# Nanobody substitutions against a tail fiber assembly protein

The target is a tail fiber assembly protein from Yersiniaceae.

Target sequence: MYQRALAGDYGVVSVCPDDGNYYEWDCSGWVLARTHAELEQEADEYKKANLLTLAAEAIAPLQDAVDLAIATDSEKELITAWKKYRVLLMKIDIAQSPDIIWPVVPE

Starting nanobody, numbered sequentially like the target: QVQLVETGGGLVQAGGSLRLSCAASGNLFALYDMGWYRQAPGKQRELVAAIRYSGHTIYADSVQGRFTISRDNAKNAVYLQMNSLTPEDTAVYFCNADKVLLGPSGEYVEYWGQGTQVTVSS

The predicted pose of the binder on its target:
């Protein structure tokens, strides 16, 4: 996200650099607060956590159906796909950011 | 919200080239990672190439050196230049957009296009 400065004692309104990095106004100019690399790694950490939660939520009811011996053939295939997906997610090394290849969400 | 439309697919001879385009509705958000995926009959959908909001690119090993992904944020478009095509590249190609999460309260969101067929004849 970009921050914009208001015109002040400097005269001309200063525009935040449009390079995809985040900047803060320090009363004299824009200073670098966050880099693309930092943001990409944080985003990948949040993505991994979000997807692990999504997988757990998808698996739980399918596992109940299997445990009760009422799962359809498609539900058995789907739980297998979600479990494989979760294993692949767990193996993702965030240190590889930004070069992570994410497994495709099942469906 | 984002809607994605792929174009540029078709039939091509082995060794040929195609350029796929993906048009996004509205503005491409500065914080979306874009990608091309493909799915051949009987196979799982797989990543072909991704381009992150920063411009950083990622390629599957099978296409490295032959395919080039690019983006044009002014046109809300993502492209896939495919050179030196082989029959193994035959698949439906899908455009994908992932919202980049910048905080713990962010919700993972992804969008898919309907796909465009690429057929490579020997």
């Amino acid at each position: 996200m970009y921050q914009r400065a208001l015109a002040g004692d400097y005269g001309v309104v200063s525009v935040c650099p449009d390079d995809g990095n985040y900047y803060e106004w320090d009363c004299s100019g824009w200073v670098l607060a966050r880099t693309h690399a930092e943001l990409e790694q944080e985003a990948d950490e949040y993505k991994k956590a979000n997807l692990l939660t999504l997988a757990a939520e998808a698996i739980a009811p399918l596992q109940d159906a299997v445990d009760l011996a009422i799962a359809t053939d498609s539900e058995k295939e789907l739980i297998t796909a979600w479990k494989k997906y979760r294993v692949l997610l767990m193996k993702i090394d965030i240190a590889q950011s930004p070069d992570i290849i994410w497994p495709v969400v099942p469906e | 919200q984002v809607q994605l439309v792929e174009t540029g697919g078709g039939l091509v001879q082995a060794g040929g080239s195609l350029r796929l385009s993906c048009a996004a509705s509205g503005n491409l958000f500065a914080l979306y990672d874009m990608g091309w995926y493909r799915q051949a009959p009987g196979k799982q959908r797989e990543l072909v190439a991704a381009i992150r909001y920063s411009g950083h690119t990622i390629y599957a090993d099978s296409v490295q050196g032959r395919f080039t992904i690019s983006r044009d944020n002014a046109k809300n478009a993502v492209y896939l230049q495919m050179n030196s095509l082989t029959p193994e590249d035959t698949a439906v190609y899908f455009c994908n957009a992932d919202k980049v999460l910048l905080g713990p309260s962010g919700e993972y969101v992804e969008y898919w296009g309907q796909g465009t067929q690429v057929t490579v004849s020997s």

All structures and outcomes here are computed predictions rather than measurements, and real binding may differ.

## Mutant 1

Q: Would you keep the nanobody's Y59->F variant or drop it?

A: Either way; predicted binding hardly shifts. Position 59 in CDR2 makes no lasting contact with the target as tyrosine or as phenylalanine, so the hydroxyl appears dispensable. The parent, meaning the best design so far, remains the starting nanobody.

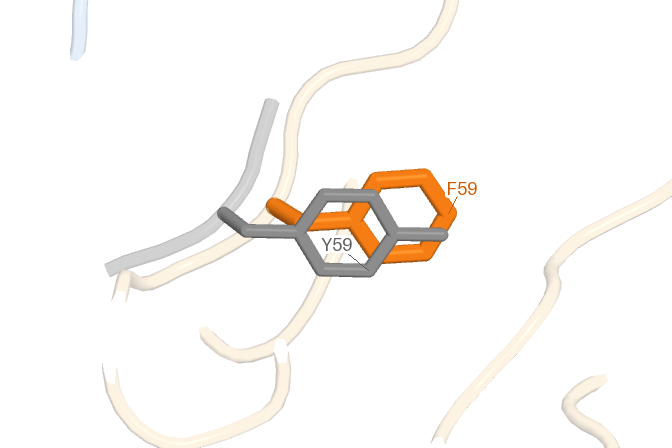
Y59->F is shown with the old side chain gray and the new one orange; target residues, blue in close-ups, are too distant to appear. Dashes in these pictures mark polar contacts in a single prediction; only those that persist from model to model count as bonds in the text.

## Mutant 2

Q: Is R52->K + G103->S harmful or helpful to the complex?

A: Very harmful, by prediction. In the parent, R52 of CDR2 forms a salt bridge with target D44, lies against target E40 and P98, and hydrogen-bonds to the P98 backbone. G103 of CDR3 only grazes target Y46. The mutant cannot be placed reliably on the target. Disturbing arginine's network is a plausible cause, but the serine may share the blame.

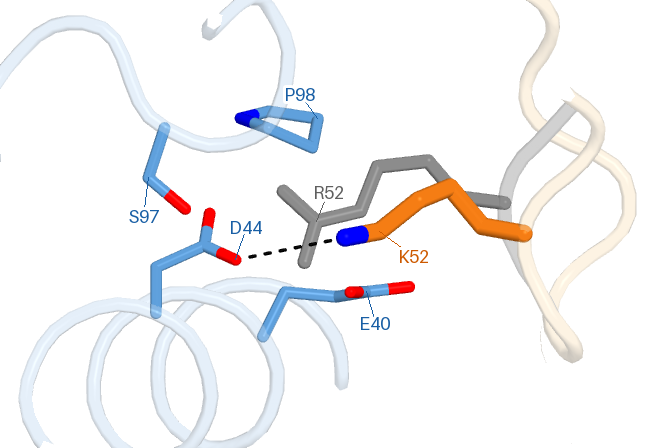
R52->K is shown with target E40, D44, S97 and P98.

## Mutant 3

Q: Does G103->K + Y108->W compromise recognition of the target?

A: No, predicted recognition improves, and this mutant becomes the parent. In CDR3, W108 keeps tyrosine's contacts with target K47, N50 and L51, including a backbone hydrogen bond to N50, and also reaches target V105. K103, like glycine, just brushes target Y46, while binder Y53 loses touch with target H36. The larger ring probably buries more nonpolar surface, though neither substitution is tested alone.

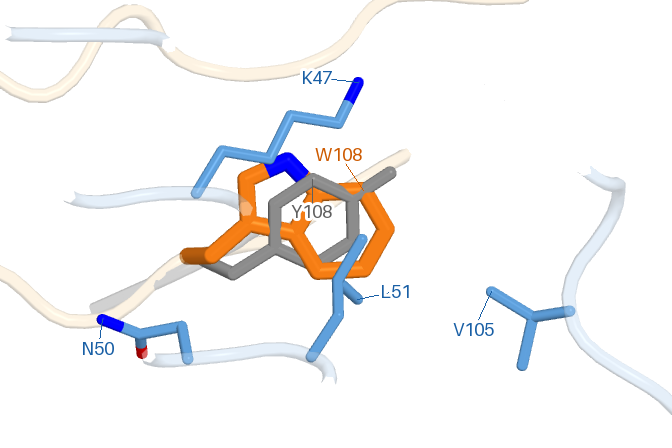
Y108->W is shown with target K47, N50, L51 and V105.

## Mutant 4

Q: Does the H56->Y + S105->D variant lose affinity?

A: No, predicted affinity is about the same, and the parent stays. H56 in CDR2 rests on target P98 and hydrogen-bonds to target D99. Tyrosine lies against both without that bond, so packing may compensate for it. Position 105 in CDR3 has no stable target partner before or after.

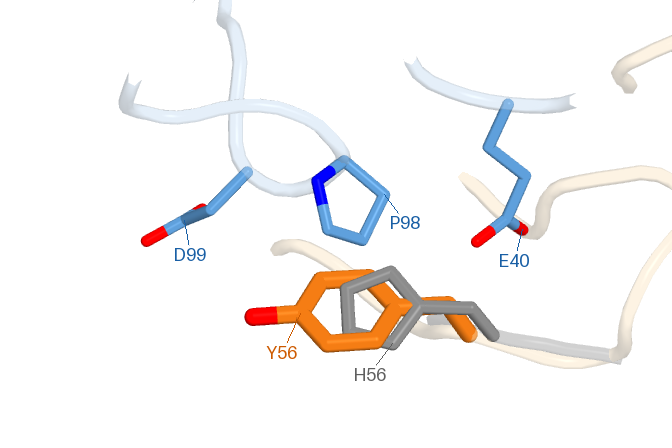
H56->Y is shown with target E40, P98 and D99.

## Mutant 5

Q: Would Y53->F be considered an affinity-maturing change?

A: Yes, it is predicted to mature affinity, and F53 joins K103 and W108 in the parent. Y53 in CDR2 contacts target E40; phenylalanine keeps that contact and adds target L39. Removing the polar hydroxyl probably lets the ring settle against the leucine on this target helix.

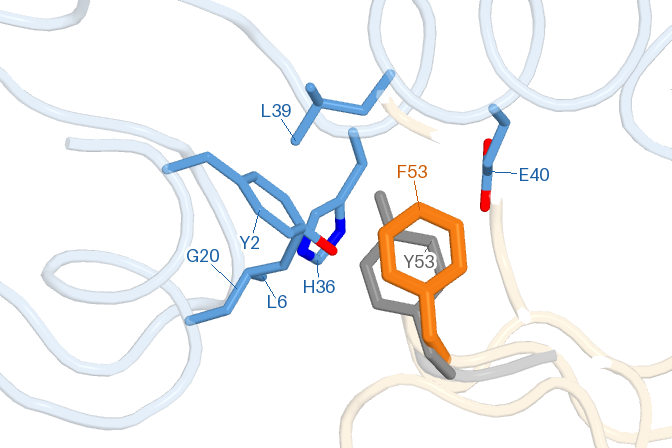
Y53->F is shown with nearby target residues, including H36, L39 and E40.

## Mutant 6

Q: Is the R52->H variant predicted to be the better binder here?

A: No, it is predicted to be far worse, and no trustworthy binding arrangement emerges. Histidine is shorter than arginine and mostly uncharged, so it probably cannot both pair with target D44 and reach the backbone of target P98. This single substitution ties the loss directly to position 52.

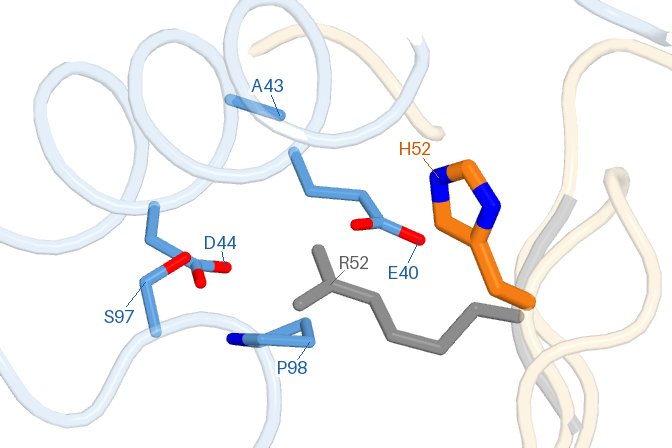
R52->H is overlaid on the parent's pose, with target E40, D44 and P98.

## Mutant 7

Q: Would you keep the F53->Y + K103->S variant or drop it?

A: Drop it; predicted binding suffers greatly. Y53 gives up target L39, keeps target E40, and touches target H36 while hydrogen-bonding to its backbone. S103 loses the faint contact with target Y46. The nanobody shifts: its R45 meets target V104, but its L101, P104 and W108 leave target N50, Y46 and V105, respectively. The loss exceeds the earlier gain from F53, suggesting that the serine contributes.

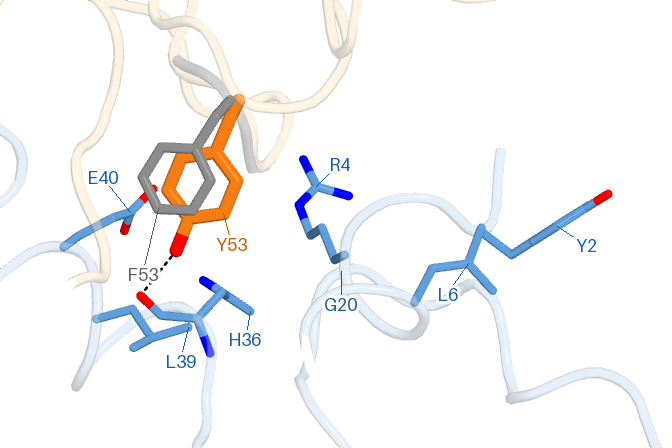
F53->Y is shown with nearby target residues, including H36, L39 and E40.

## Mutant 8

Q: Is S54->V + L101->F harmful or helpful to the complex?

A: Harmful, according to the prediction. In CDR2, V54 still touches target H36 and E40 but lacks serine's hydrogen bond to E40. In CDR3, leucine's packing against target Y46 and N50 gives way to glancing contacts with these and target A43. Binder R52 stops packing against target P98, and binder W108 gains target L54 but loses target K47 and its hydrogen bond to N50. The bulky F101 may fit poorly, though the two effects cannot be separated.

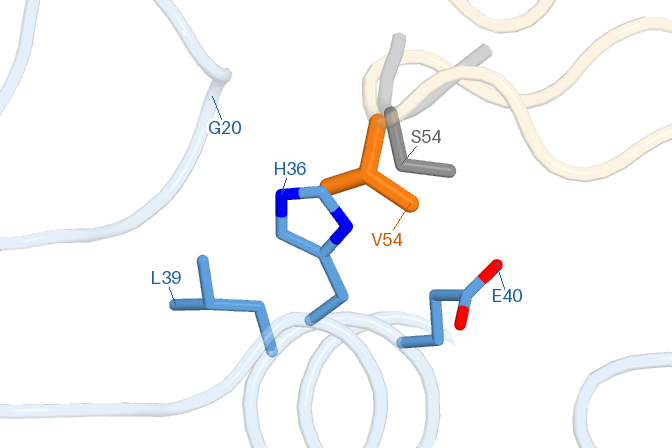
S54->V is shown with target G20, H36, L39 and E40.

## Mutant 9

Q: Does L28->M + S54->L compromise recognition of the target?

A: No, predicted recognition is essentially unaffected, and the parent stays. Position 28 in CDR1 does not engage the target in either form. L54 loses the hydrogen bond to target E40 but lies against target H36, L39 and E40. That bond therefore seems replaceable, perhaps because the added nonpolar contact with L39 offsets it.

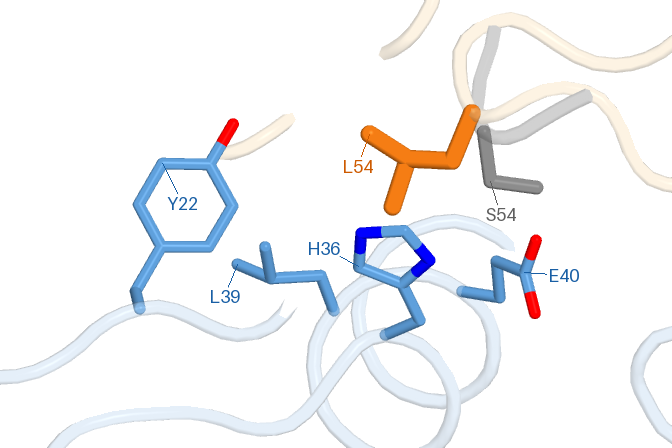
S54->L is shown with target Y22, H36, L39 and E40.

## Mutant 10

Q: Does the R52->G variant lose affinity?

A: Yes, a large loss is predicted, and the complex has no dependable geometry. Glycine has no side chain to pair with target D44, cover target E40 or hydrogen-bond to target P98. It may also make CDR2 more flexible. As with histidine, the result suggests that R52 anchors the interface.

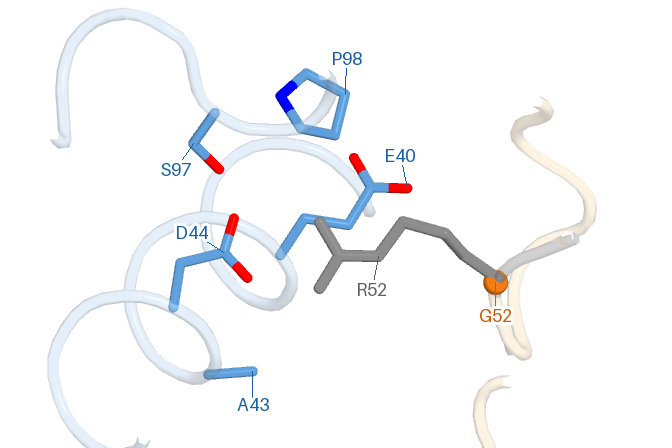
R52->G is overlaid on the parent's pose, with target E40, D44 and P98.

## Mutant 11

Q: Would L28->F + L31->F be considered an affinity-maturing change?

A: No, predicted affinity stays flat, and neither substitution is carried forward. The parent's L31 touches target L6, whereas neither new phenylalanine holds a target contact. These CDR1 positions seem peripheral, since losing that contact costs little.

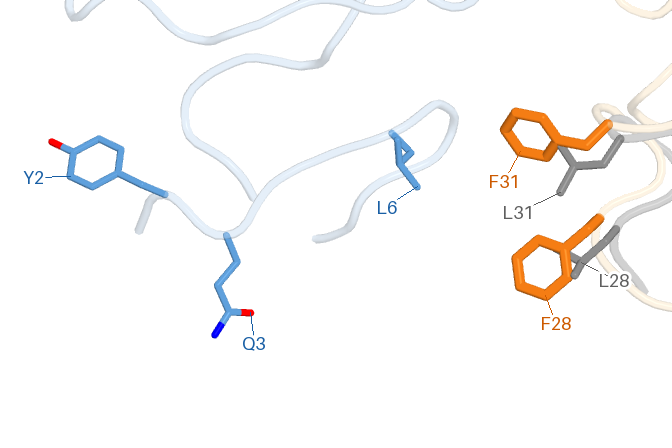
L28->F + L31->F is shown with target Y2, Q3 and L6.

## Mutant 12

Q: Is the R52->K + L101->I variant predicted to be the better binder here?

A: No, it is predicted to be worse. K52 contacts target E40 and P98 and forms salt bridges with target E40 and D44, but lacks arginine's hydrogen bond to the P98 backbone. I101 retains target Y46 and N50, and binder W108 gains target L54. Positive charge alone may be insufficient at position 52, where arginine's flat guanidinium group can donate hydrogen bonds across a wider span.

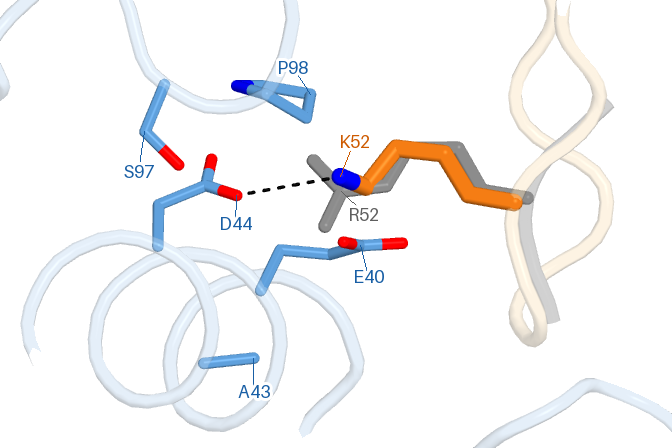
R52->K is shown with target E40, A43, D44, S97 and P98.

## Mutant 13

Q: Would you keep the L101->I variant or drop it?

A: Either way; computed binding barely moves, so the parent keeps L101. Isoleucine, similar in size and equally nonpolar, covers the same target Y46 and N50, and binder W108 again reaches target L54. Because this substitution is neutral alone, R52->K is the likely cause of the previous mutant's loss.

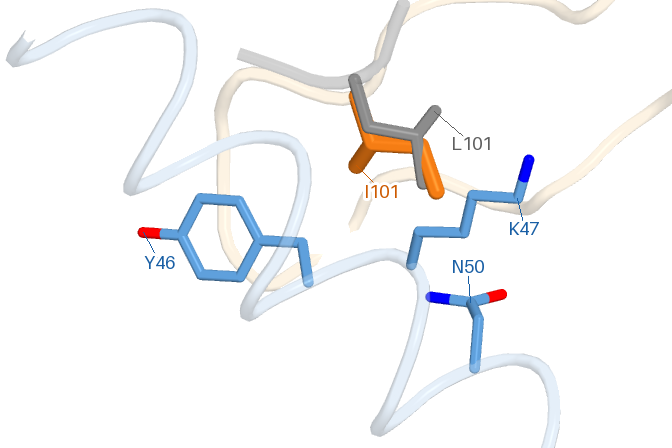
L101->I is shown with target Y46, K47 and N50.

## Mutant 14

Q: Is I58->K + K103->G harmful or helpful to the complex?

A: It is expected to be harmful. K58 in CDR2 keeps isoleucine's contacts with target D99 and I101, but binder framework residue L47 loses target I101. Position 103 still skims target Y46, and binder W108 picks up target L54. A charge may suit the nonpolar patch around target I101 poorly, although removing K103 could also matter.

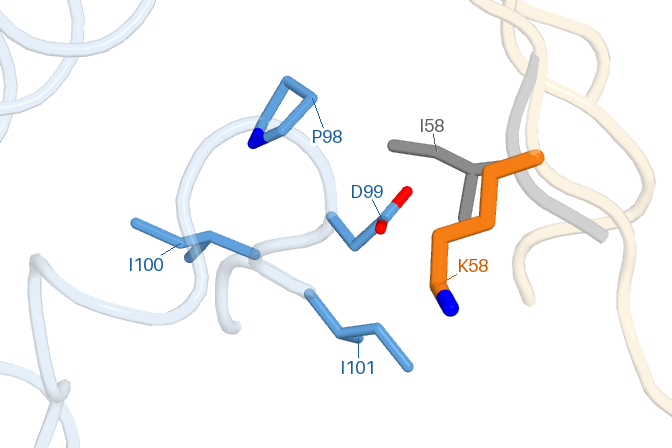
I58->K is shown with target P98, D99, I100 and I101.

## Mutant 15

Q: Does L28->M + L102->G compromise recognition of the target?

A: Yes, predicted recognition is compromised. L102 in CDR3 sits against target Y2 and L39, and glycine holds neither. The nanobody repositions: its K103 and the backbone of its G106 engage target Y46, while its L101 and P104 leave that residue and L101 also leaves target N50. Position 28 again makes no lasting contact, so the missing L102 side chain is the likelier cause.

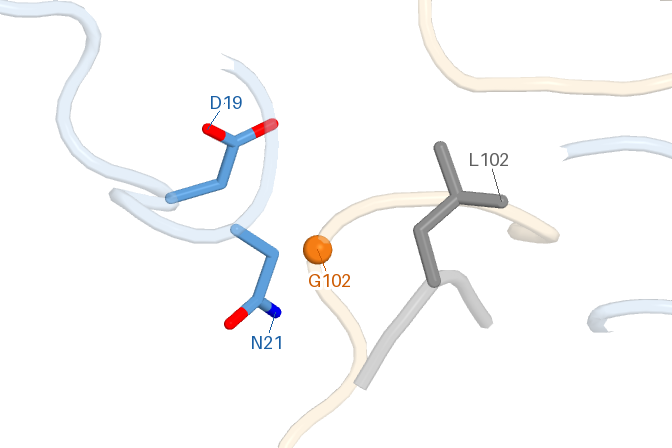
L102->G is shown with the parent overlaid on the mutant's pose, beside target D19 and N21.

## Mutant 16

Q: Does the R52->Q + D98->R variant lose affinity?

A: Yes, predicted affinity falls sharply, with no reliable placement on the target. The parent pairs its R52 with target D44 and its CDR3 residue D98 with target K47. Glutamine removes the first charge, and arginine reverses the second, probably repelling K47. The cost of changing D98 is uncertain, because other replacements of R52 are as damaging alone.

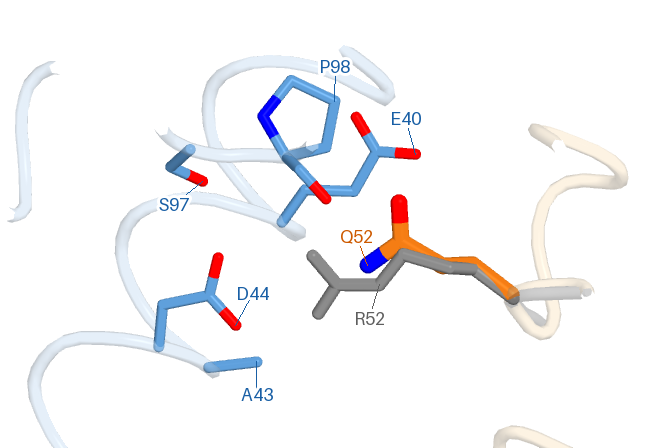
R52->Q is overlaid on the parent's pose, with target E40, D44 and P98.

## Mutant 17

Q: Would S54->Q be considered an affinity-maturing change?

A: No, it erodes predicted affinity. Glutamine abandons serine's contacts with target E40 and concentrates on target H36, with packing and hydrogen bonds. Meanwhile, binder R52 no longer packs against target E40 or P98. The longer polar side chain seems to gain its new bonds at the expense of the nearby arginine.

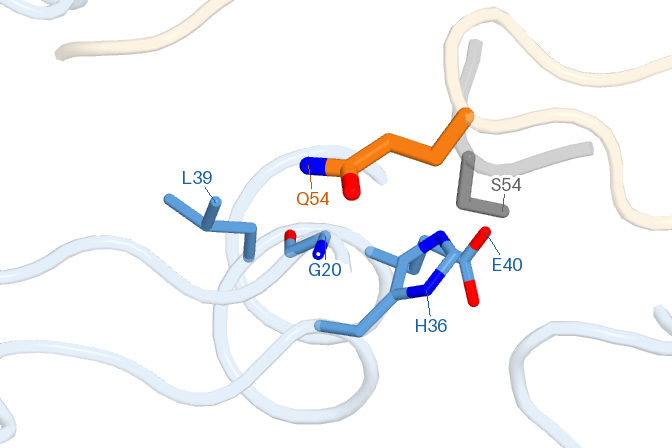
S54->Q is shown with target G20, H36, L39 and E40.

## What this target wants from a binder

The best design is mutant 5, carrying Y53->F + G103->K + Y108->W. It is predicted to bind better than the starting nanobody, with moderate confidence in the modelled interface.

Final sequence: QVQLVETGGGLVQAGGSLRLSCAASGNLFALYDMGWYRQAPGKQRELVAAIRFSGHTIYADSVQGRFTISRDNAKNAVYLQMNSLTPEDTAVYFCNADKVLLKPSGEWVEYWGQGTQVTVSS

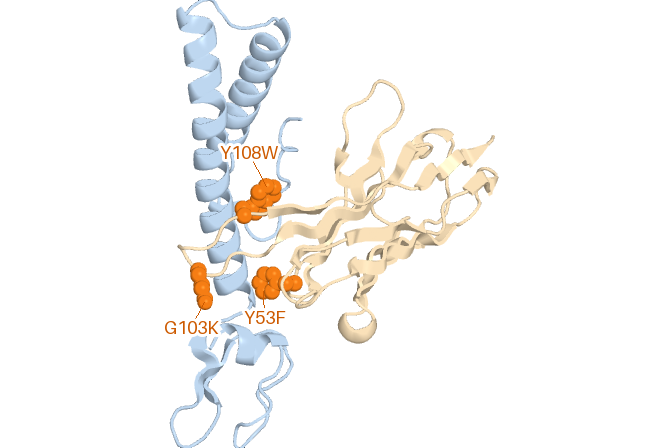
The final complex is shown with the target pale blue, the binder pale orange, and Y53->F + G103->K + Y108->W as orange spheres.

Above all, the predictions favor arginine at binder position 52, linking target D44 on a helix to target P98 in a loop. Binder D98 supplies a second salt bridge, to target K47, though its separate value is untested.

Around these charges, they favor nonpolar packing: phenylalanine at 53 against target L39, leucine or isoleucine at 101 against target Y46, and probably leucine at 102 and isoleucine at 58. Tryptophan at 108, reaching target V105, is favored together with lysine at 103. Binder positions 28, 31, 56, 59 and 105 tolerate the substitutions tried, and 54 accepts serine or leucine.

The predictions argue against replacing R52, even with lysine, and against glutamine at 54. On the weaker evidence of paired substitutions, they also discourage lysine at 58, glycine at 102, serine at 103, and valine at 54 combined with phenylalanine at 101.